# Changes to a minibinder against ribonuclease VapC39

The target was ribonuclease VapC39 from Mycobacterium tuberculosis.

Target sequence: MTALLDVNVLIALGWPNHVHHAAAQRWFTQFSSNGWATTPITEAGYVRISSNRSVMQVSTTPAIAIAQLAAMTSLAGHTFWPDDVPLIVGSAGDRDAVSNHRRVTDCHLIALAARYGGRLVTFDAALADSASAGLVEVL

Starting binder sequence: MKLRKISYEEFKRIWEKYRKKQKAVELKGIGPVFLPGYHIVDGIAHALVFVFRTQEYYILEISVEELKRME

Modelled complex:
């Protein structure tokens, strides 16, 4: 099953100064050849966070972050998933999983993973507790 | 210029010794990199480089003047 990488996993993978870098690298080495994905939301999130100098503690720019992401997506196993799932579509259970405003994007990424027959891979363990079985993998 | 591949563990050990202001830059001929630090011996920079395209860790040995031109 192809793995949609949550923004926090993409950041950890791309930046050796991230506390979870080693864990992300181990996962990527072991499983990325089975397929991994980005989507417009995760790509935009990566660039936005990676170019925030106060968050990253790195002198960088949005242009560099875009080039870095482009280089990462040239690695084996990468697929781009269009963002083609309407946010307002879903079961009552899917809507209940949107527990607060901070979860809106996470729930959308889970819906995209379901759409494309894959899974969302994340460091956020709380997200797995609210998702249908098999749709979220926690690192 | 010489580019010597190293392990993540060696990268971290050297990084602890040579911390500088961390930056991400485009290096001509190499591509976008994370460069957390370097030291200089006899005009030659020994820079830590993580290459985003390959996800690999290196020591870049390059004159200070040439490094300025690559940035």
């Amino acid at each position: 099953m192809t793995a949609l990488l949550d923004v926090n996993v993409l950041i950890a993978l791309g930046w050796p100064n991230h506390v979870h870098h080693a864990a992300a690298q181990r996962w990527f080495t072991q499983f990325s050849s089975n397929g991994w994905a980005t989507t417009p939301i995760t790509e935009a999130g990566y660039v936005r966070i990676s170019s925030n100098r106060s968050v990253m503690q790195v002198s960088t720019t949005p242009a560099i972050a875009i080039a870095q992401l482009a280089a990462m997506t040239s690695l084996a196993g990468h697929t781009f998933w269009p963002d083609d799932v309407p946010l307002i579509v879903g079961s009552a259970g899917d809507r209940d999983a949107v527990s607060n405003h901070r979860r809106v994007t996470d729930c959308h990424l889970i819906a995209l993973a379901a759409r494309y027959g894959g899974r969302l891979v994340t460091f956020d363990a709380a997200l797995a507790d609210s998702a249908s079985a098999g749709l979220v993998e926690v690192l | 210029m010489k580019l010597r591949k190293i392990s993540y563990e060696e990268f971290k050990r050297i990084w602890e010794k040579y911390r500088k202001k961390q930056k991400a830059v485009e290096l001509k001929g190499i591509g976008p990199v994370f460069l957390p630090g370097y030291h200089i011996v006899d005009g030659i920079a020994h820079a830590l480089v993580f290459v985003f395209r390959t996800q690999e860790y290196y020591i870049l040995e390059i004159s200070v003047e040439e490094l300025k031109r690559m940035e």

All structures and binding outcomes described here were computed, and none was measured.

1. The first round put glycine in place of the binder's Gln22 and leucine in place of Phe52, and predicted affinity increased greatly. Glycine gave up the loop's hydrogen bonds to target Gln57 and Ser59. In another loop, Leu52 stayed against target Gly14 and Gln68 but traded Trp15 for Met72, while binder Phe50 reached Gly14 and binder Pro32 reached Ala71. The smaller leucine may have let this face settle closer, though neither change was tested alone. The pair became the baseline.

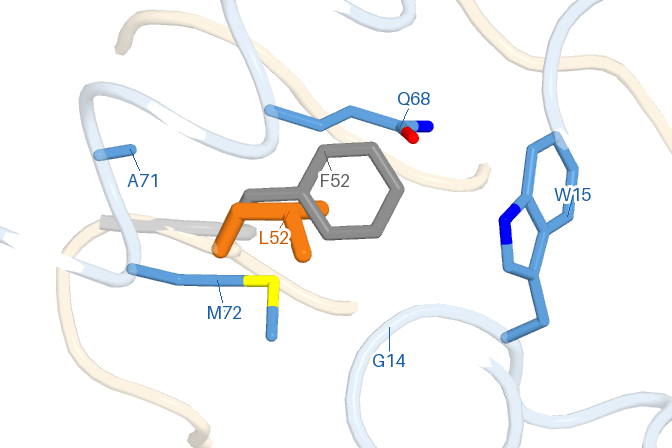
Leucine in place of Phe52 near target Gly14, Gln68 and Met72, with the old side chain gray, the new one orange and target residues blue. Throughout, dashed lines are the polar contacts of just the one model drawn; some don't hold up in repeat predictions, and the text doesn't count them.

2. With histidine in place of the binder's Trp15 and leucine in place of Pro32, computed binding went down sharply. On the first helix, histidine kept the tryptophan's contact with target Asn17 but not Pro16. On the third strand, leucine still lay against target Ala67 and Gln68 but lost Ala71. Either loss of packing could have contributed, and both changes were dropped.

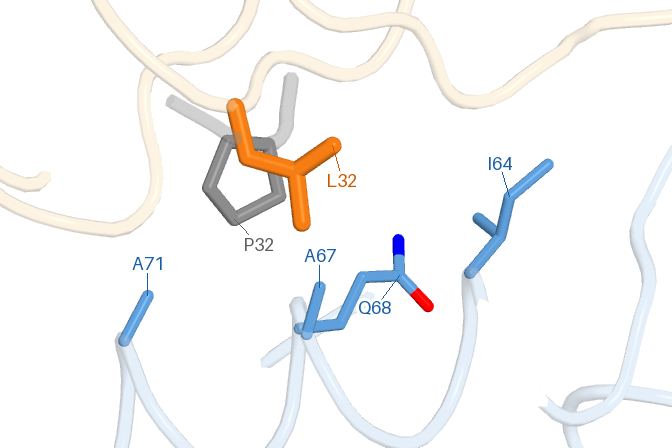
Leucine in place of Pro32, beside target Ala67, Gln68 and Ala71.

3. A binder with valine in place of Gly22 and tyrosine in place of Lys23 scored far below the baseline. The old residues had only grazed target Val58 and Ser59. Valine now packed against target Trp15, Ile64 and Gln68, while tyrosine found no lasting partner. The binder shifted, and its Ala24 lost both its contact with target Trp15 and its backbone hydrogen bond to Ser59. Valine may have competed for the surface that had seated the second strand.

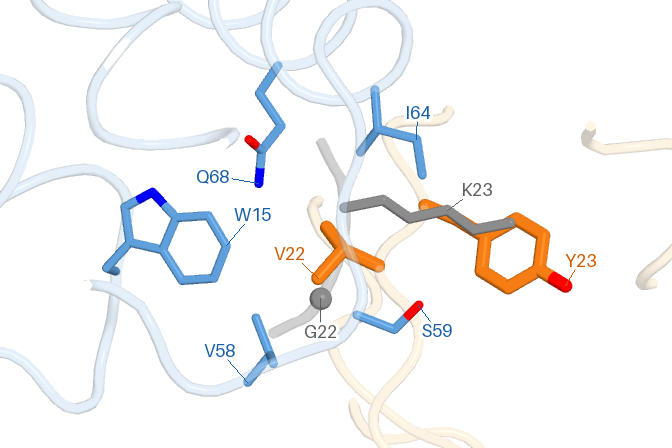
Valine in place of Gly22 and tyrosine in place of Lys23 near target Trp15, Ser59 and Ile64, with the old binder laid onto the new pose.

4. Isoleucine in place of the binder's Lys23, on its own, was predicted to weaken binding greatly. Like lysine, it only brushed target Val58 and Ser59. Elsewhere, binder Trp15 came off target Pro16, while hydrogen bonds formed from binder Gly22 to target Ser59 and from binder Tyr57 to target Gln25. These contacts did not explain so large a drop.

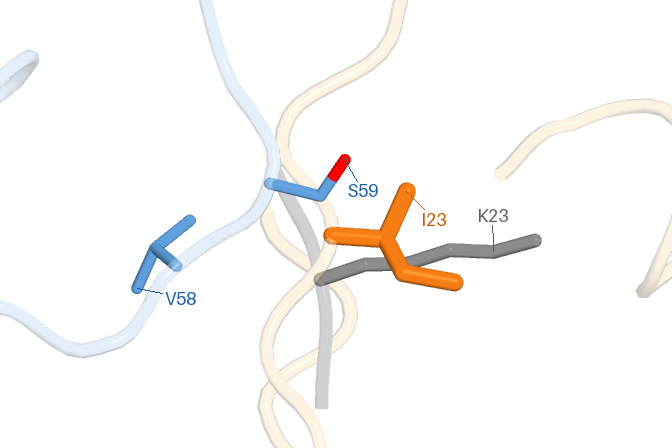
Isoleucine in place of Lys23, beside target Val58 and Ser59.

5. This round combined leucine in place of Pro32, methionine in place of Leu52 and methionine in place of Gln55, and the binder was much less likely to bind, by the model. Leu32 again lost target Ala71, and Met52 held Gln68 but not Gly14 or Met72. Met55 exchanged a hydrogen bond to target Gln25 for packing on Leu13, alongside Leu75. The backbone bond from binder Ala24 to target Ser59 also disappeared. The cost could not be apportioned among the three changes.

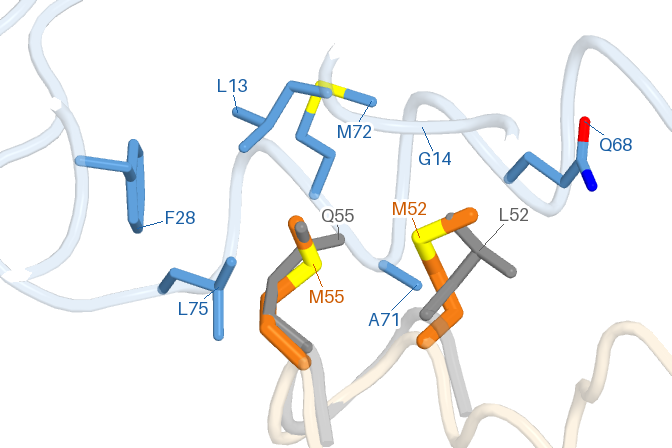
Methionine in place of both Leu52 and Gln55, near target Leu13, Gly14, Gln68 and Leu75.

6. Leucine in place of the binder's Pro32, with nothing else changed, decreased predicted affinity steeply. Besides the lost contact with target Ala71, binder Ala24 let go of target Ser59, binder Phe34 of Asn17, and binder Phe50 of Gly14. New contacts from binder Gln55 to target Leu13 and Gln25 did not compensate. Proline's compact ring and constrained backbone probably helped seat the whole sheet. This change alone could have accounted for rounds 2 and 5.

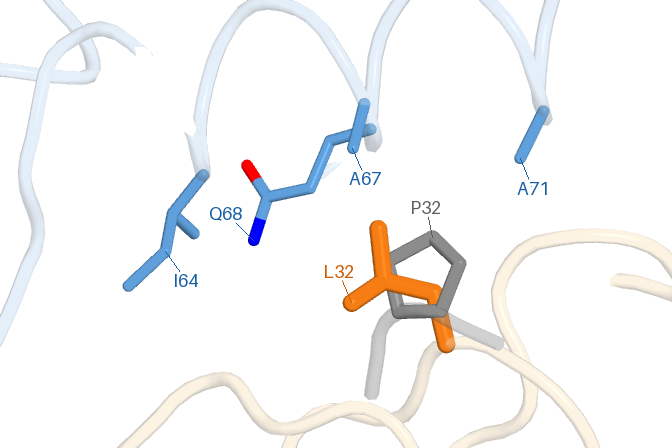
Leucine in place of Pro32, with target Ile64, Ala67, Gln68 and Ala71.

7. Phenylalanine in place of both Leu52 and Tyr57 of the binder sent computed binding far down. Phe52 had the same partners as leucine, but binder Pro32 lost target Ala71 and binder Phe50 lost Gly14, reversing the gains of round 1. Without its hydroxyl, residue 57 gave up a hydrogen bond to target His21 and rested on Pro16. Crowding at 52 and the missing hydroxyl were both plausible causes, and the baseline stood.

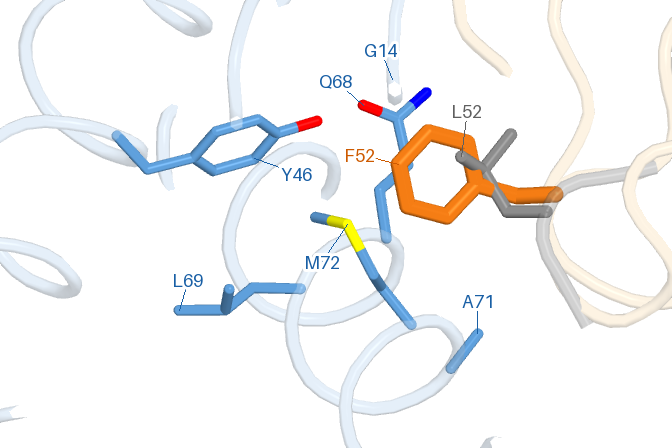
Phenylalanine in place of Leu52, among target Gly14, Gln68, Ala71 and Met72.

8. Histidine in place of the binder's Leu52 was predicted to strengthen binding. It preserved the packing on target Gly14, Gln68 and Met72 and added a hydrogen bond to the Gly14 backbone. The small, polar ring seemed to fill the site while satisfying a backbone group that leucine could not. Binder Phe34 lost target Asn17 and binder Gln55 lost Leu75, apparently at a tolerable cost. His52 joined the baseline.

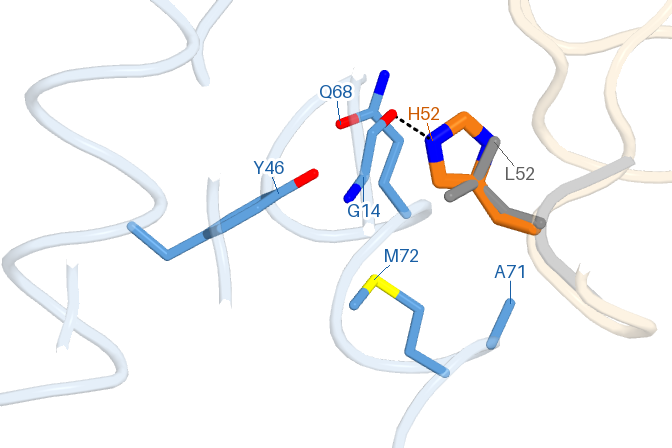
Histidine in place of Leu52, among target Gly14, Gln68 and Met72.

9. The binder next took glutamine in place of Pro32, threonine in place of His52 and tyrosine in place of Gln55, and it scored far below the baseline. Gln32 retained only target Ala67. The short Thr52 touched only target Ala71, giving up all of histidine's contacts, and binder Ala24 lost its bond to Ser59. Tyr55 packed on target Leu13, Gln25 and Leu75, but any benefit was probably outweighed by the losses at 32 and 52.

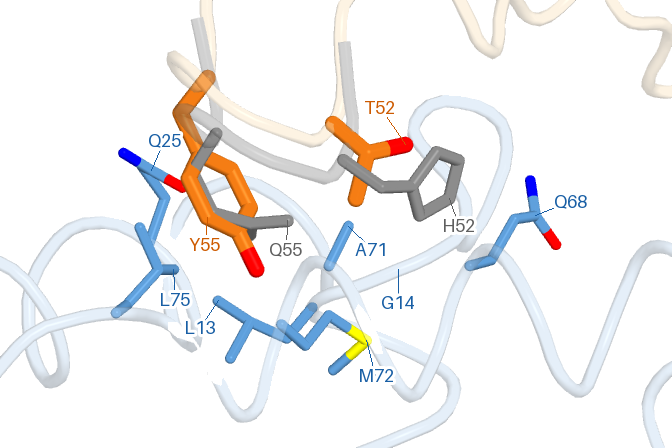
Threonine in place of His52 and tyrosine in place of Gln55, near target Leu13, Gly14, Gln25 and Ala71.

10. With leucine in place of Ala24, tyrosine in place of Glu26 and tyrosine in place of Thr54, the binder's predicted affinity decreased greatly. The tyrosines added nothing evident, with 26 still on target Ala67 and 54 scarcely reaching Leu75. Leu24 kept target Trp15 and Thr60 and gained Gln68, but lost the backbone hydrogen bond to Ser59. The bulkier side chain may have held the two backbones apart.

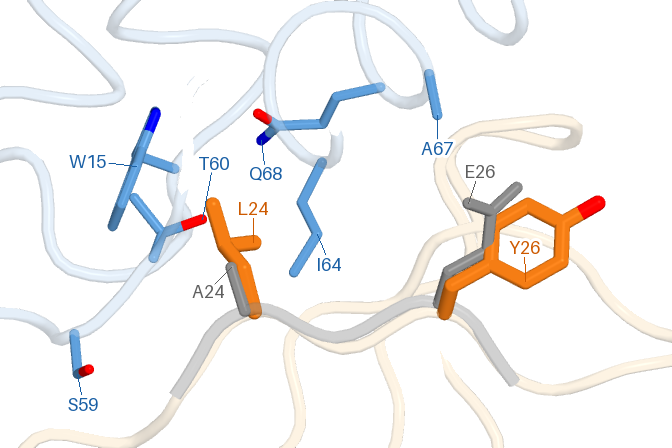
Leucine in place of Ala24 and tyrosine in place of Glu26, near target Trp15, Ser59, Thr60 and Ala67.

11. Leucine in place of Phe11 and proline in place of Phe34 made the binder far less likely to bind, by the model. Phe11 had rested on target Pro16, and Phe34 on target Trp15, Pro16 and Val58. The variant could not be placed reliably on the target, so its contacts were unknown. Proline lacks a backbone amide hydrogen and may have disrupted the third strand, although its effect was not isolated.

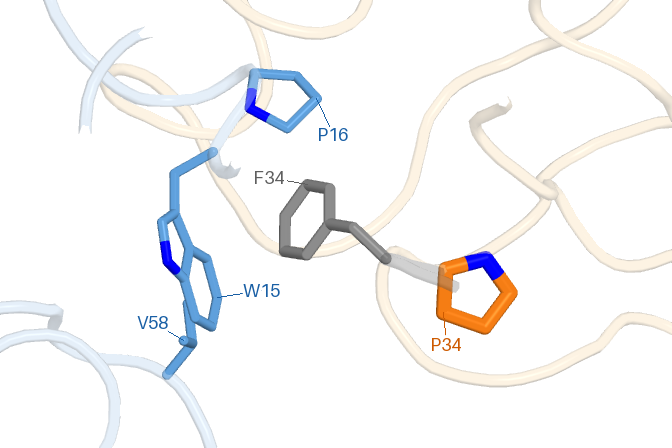
Proline in place of Phe34 near target Trp15, Pro16 and Val58, with the variant laid onto the earlier design's pose.

12. When the binder carried tryptophan in place of Pro32, computed binding went down a long way. The indole reached target Ile64 as well as Ala67 and Gln68, but Ala71 was lost, and binder Phe50 came away from target Gly14. Leucine alone had caused these same losses, which suggested that a close fit against this target helix mattered more than added hydrophobic surface.

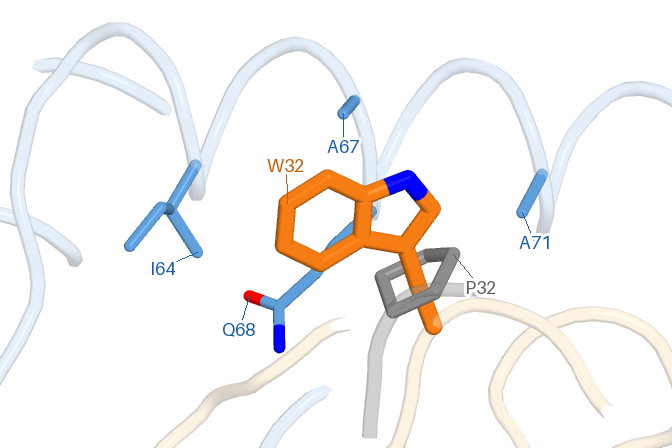
Tryptophan in place of Pro32, beside target Ile64, Ala67, Gln68 and Ala71.

13. Leucine in place of the binder's Phe34 left predicted affinity about the same. It covered the same target residues, Trp15, Pro16 and Val58, so this patch appeared to accept a hydrophobic side chain without an aromatic ring. Binder Ala24 lost target Trp15, while binder Gly22 gained a backbone bond to Ser59. The baseline kept Phe34.

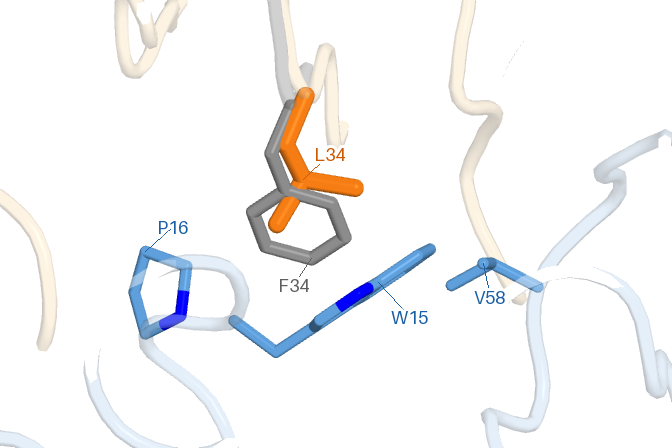
Leucine in place of Phe34, against target Trp15, Pro16 and Val58.

14. A binder with glutamate in place of Trp15, leucine in place of Lys23 and leucine in place of Gln55 scored above the baseline. On the sixth strand, Gln55 had offered a hydrogen bond to target Gln25. Leu55 bonded to Gln25 through its backbone and laid its side chain on target Leu13, Phe28 and Leu75. Glu15 gave up the packing on target Pro16 and only skimmed Asn17, and Leu23 remained peripheral. Binder Gly22 and Tyr57 gained hydrogen bonds to target Ser59 and Gln25, respectively. Covering the hydrophobic patch was a plausible source of the gain, but the changes were not separated. All three were carried forward.

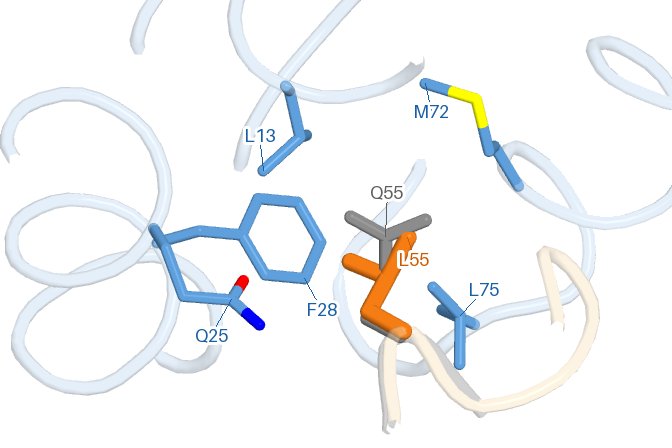
Leucine in place of Gln55, among target Leu13, Gln25, Phe28 and Leu75.

15. With phenylalanine in place of the binder's Leu23, computed binding hardly moved. Leucine had been at the fringe of target Val58 and Ser59, and the ring made only glancing contact with Ser59. Binder Lys21 picked up target Val58 as binder Ala24 lost Thr60. The larger side chain seemed to find little to hold, and Leu23 stayed.

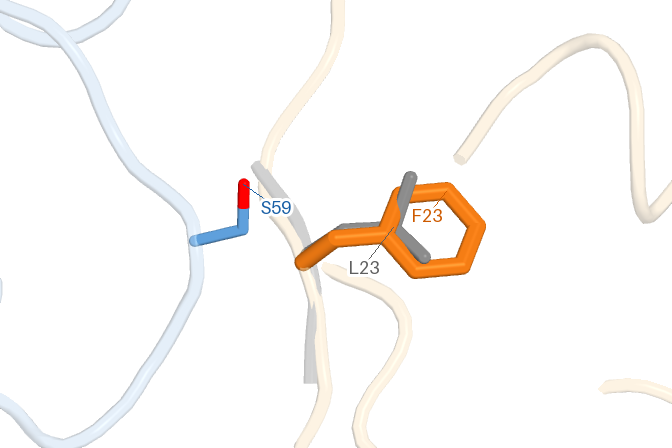
Phenylalanine in place of Leu23, beside target Ser59.

16. This round put leucine in place of Glu26, tyrosine in place of Phe34 and asparagine in place of Asp42, and the binder scored about level with the baseline. Leu26 packed on target Ile64, which glutamate had only grazed. Tyr34 matched phenylalanine's contacts with target Trp15, Pro16, Asn17 and Val58, and loop residue 42 had no stable partner in either form. The changes seemed tolerated as a group, but none was kept.

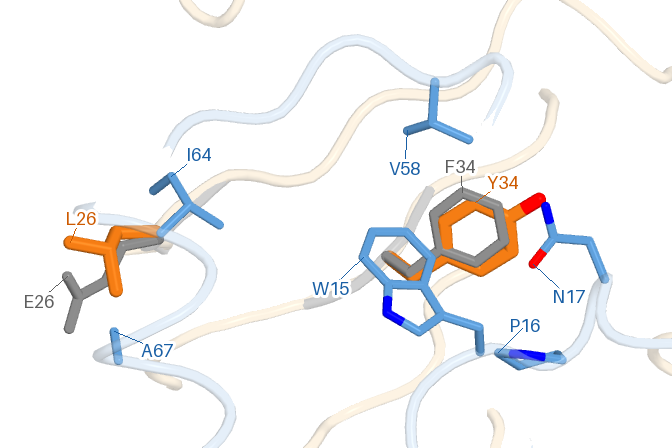
Tyrosine in place of Phe34 and leucine in place of Glu26, near target Trp15, Pro16, Val58 and Ile64.

17. Leucine in place of the binder's Phe11 and valine in place of Ala24 were predicted to weaken binding greatly. Leu11 no longer reached target Pro16. Val24 added target Val58 and Ile64 to alanine's packing, but the backbone bonds from binder residues 22 and 24 to target Ser59 both disappeared. As in round 10, bulk at 24 may have prevented backbone pairing, though the change at 11 could also have contributed.

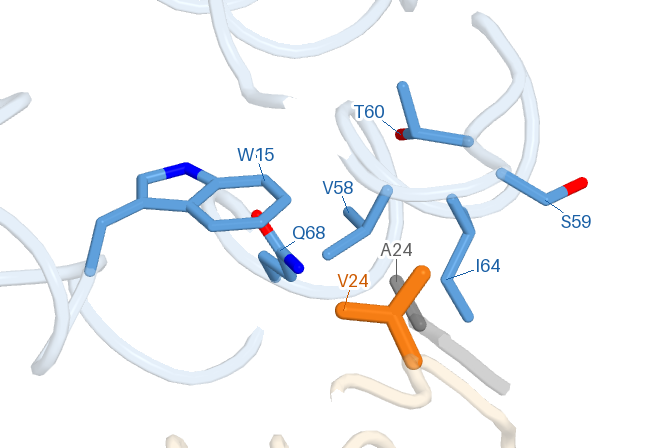
Valine in place of Ala24, near target Trp15, Val58, Ser59 and Ile64.

The best design overall was the baseline from round 14, with a predicted affinity far above that of the starting binder. It carried Glu15, Gly22, Leu23, His52 and Leu55.

Final binder sequence: MKLRKISYEEFKRIEEKYRKKGLAVELKGIGPVFLPGYHIVDGIAHALVFVHRTLEYYILEISVEELKRME

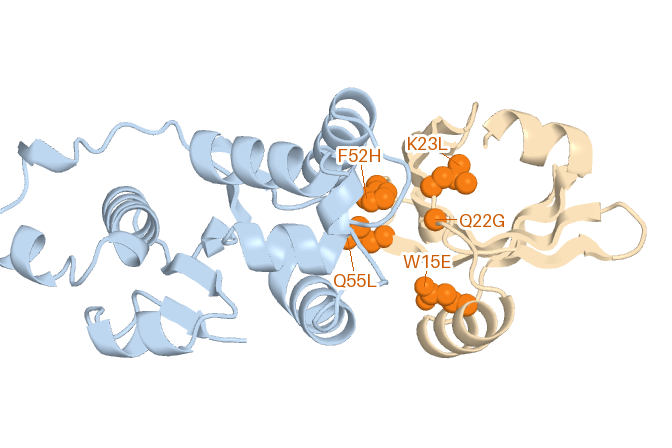
The whole final complex, with the target pale blue, the binder pale orange and the side chains that differ from the start as orange spheres.

The predictions favored compact residues where the binder's sheet met the target: proline at 32 against target Ala67, Gln68 and Ala71, and glycine at 22 and alanine at 24 pairing with the backbone of target Ser59. They favored histidine at 52, which both packed and bonded to the target's Gly14 backbone, and, less certainly, leucine at 55 over target Leu13, Phe28 and Leu75. Binder Phe11, Phe34 and Phe50 surrounded target Pro16, with leucine or tyrosine also tolerated at 34. Binder Tyr8 lay on target His21 and Ala22, while binder Tyr57 hydrogen-bonded to His21 and Gln25.

The predictions disfavored every design that replaced the binder's Pro32 or Phe11, enlarged Gly22 or Ala24, or removed the Tyr57 hydroxyl, although among these only Pro32 was changed alone. Isoleucine at 23 was also disfavored, for no clear structural reason. Extra side-chain packing tended to fare poorly in the model when it came at the expense of the close approach to target Gly14, Ser59 and Ala71.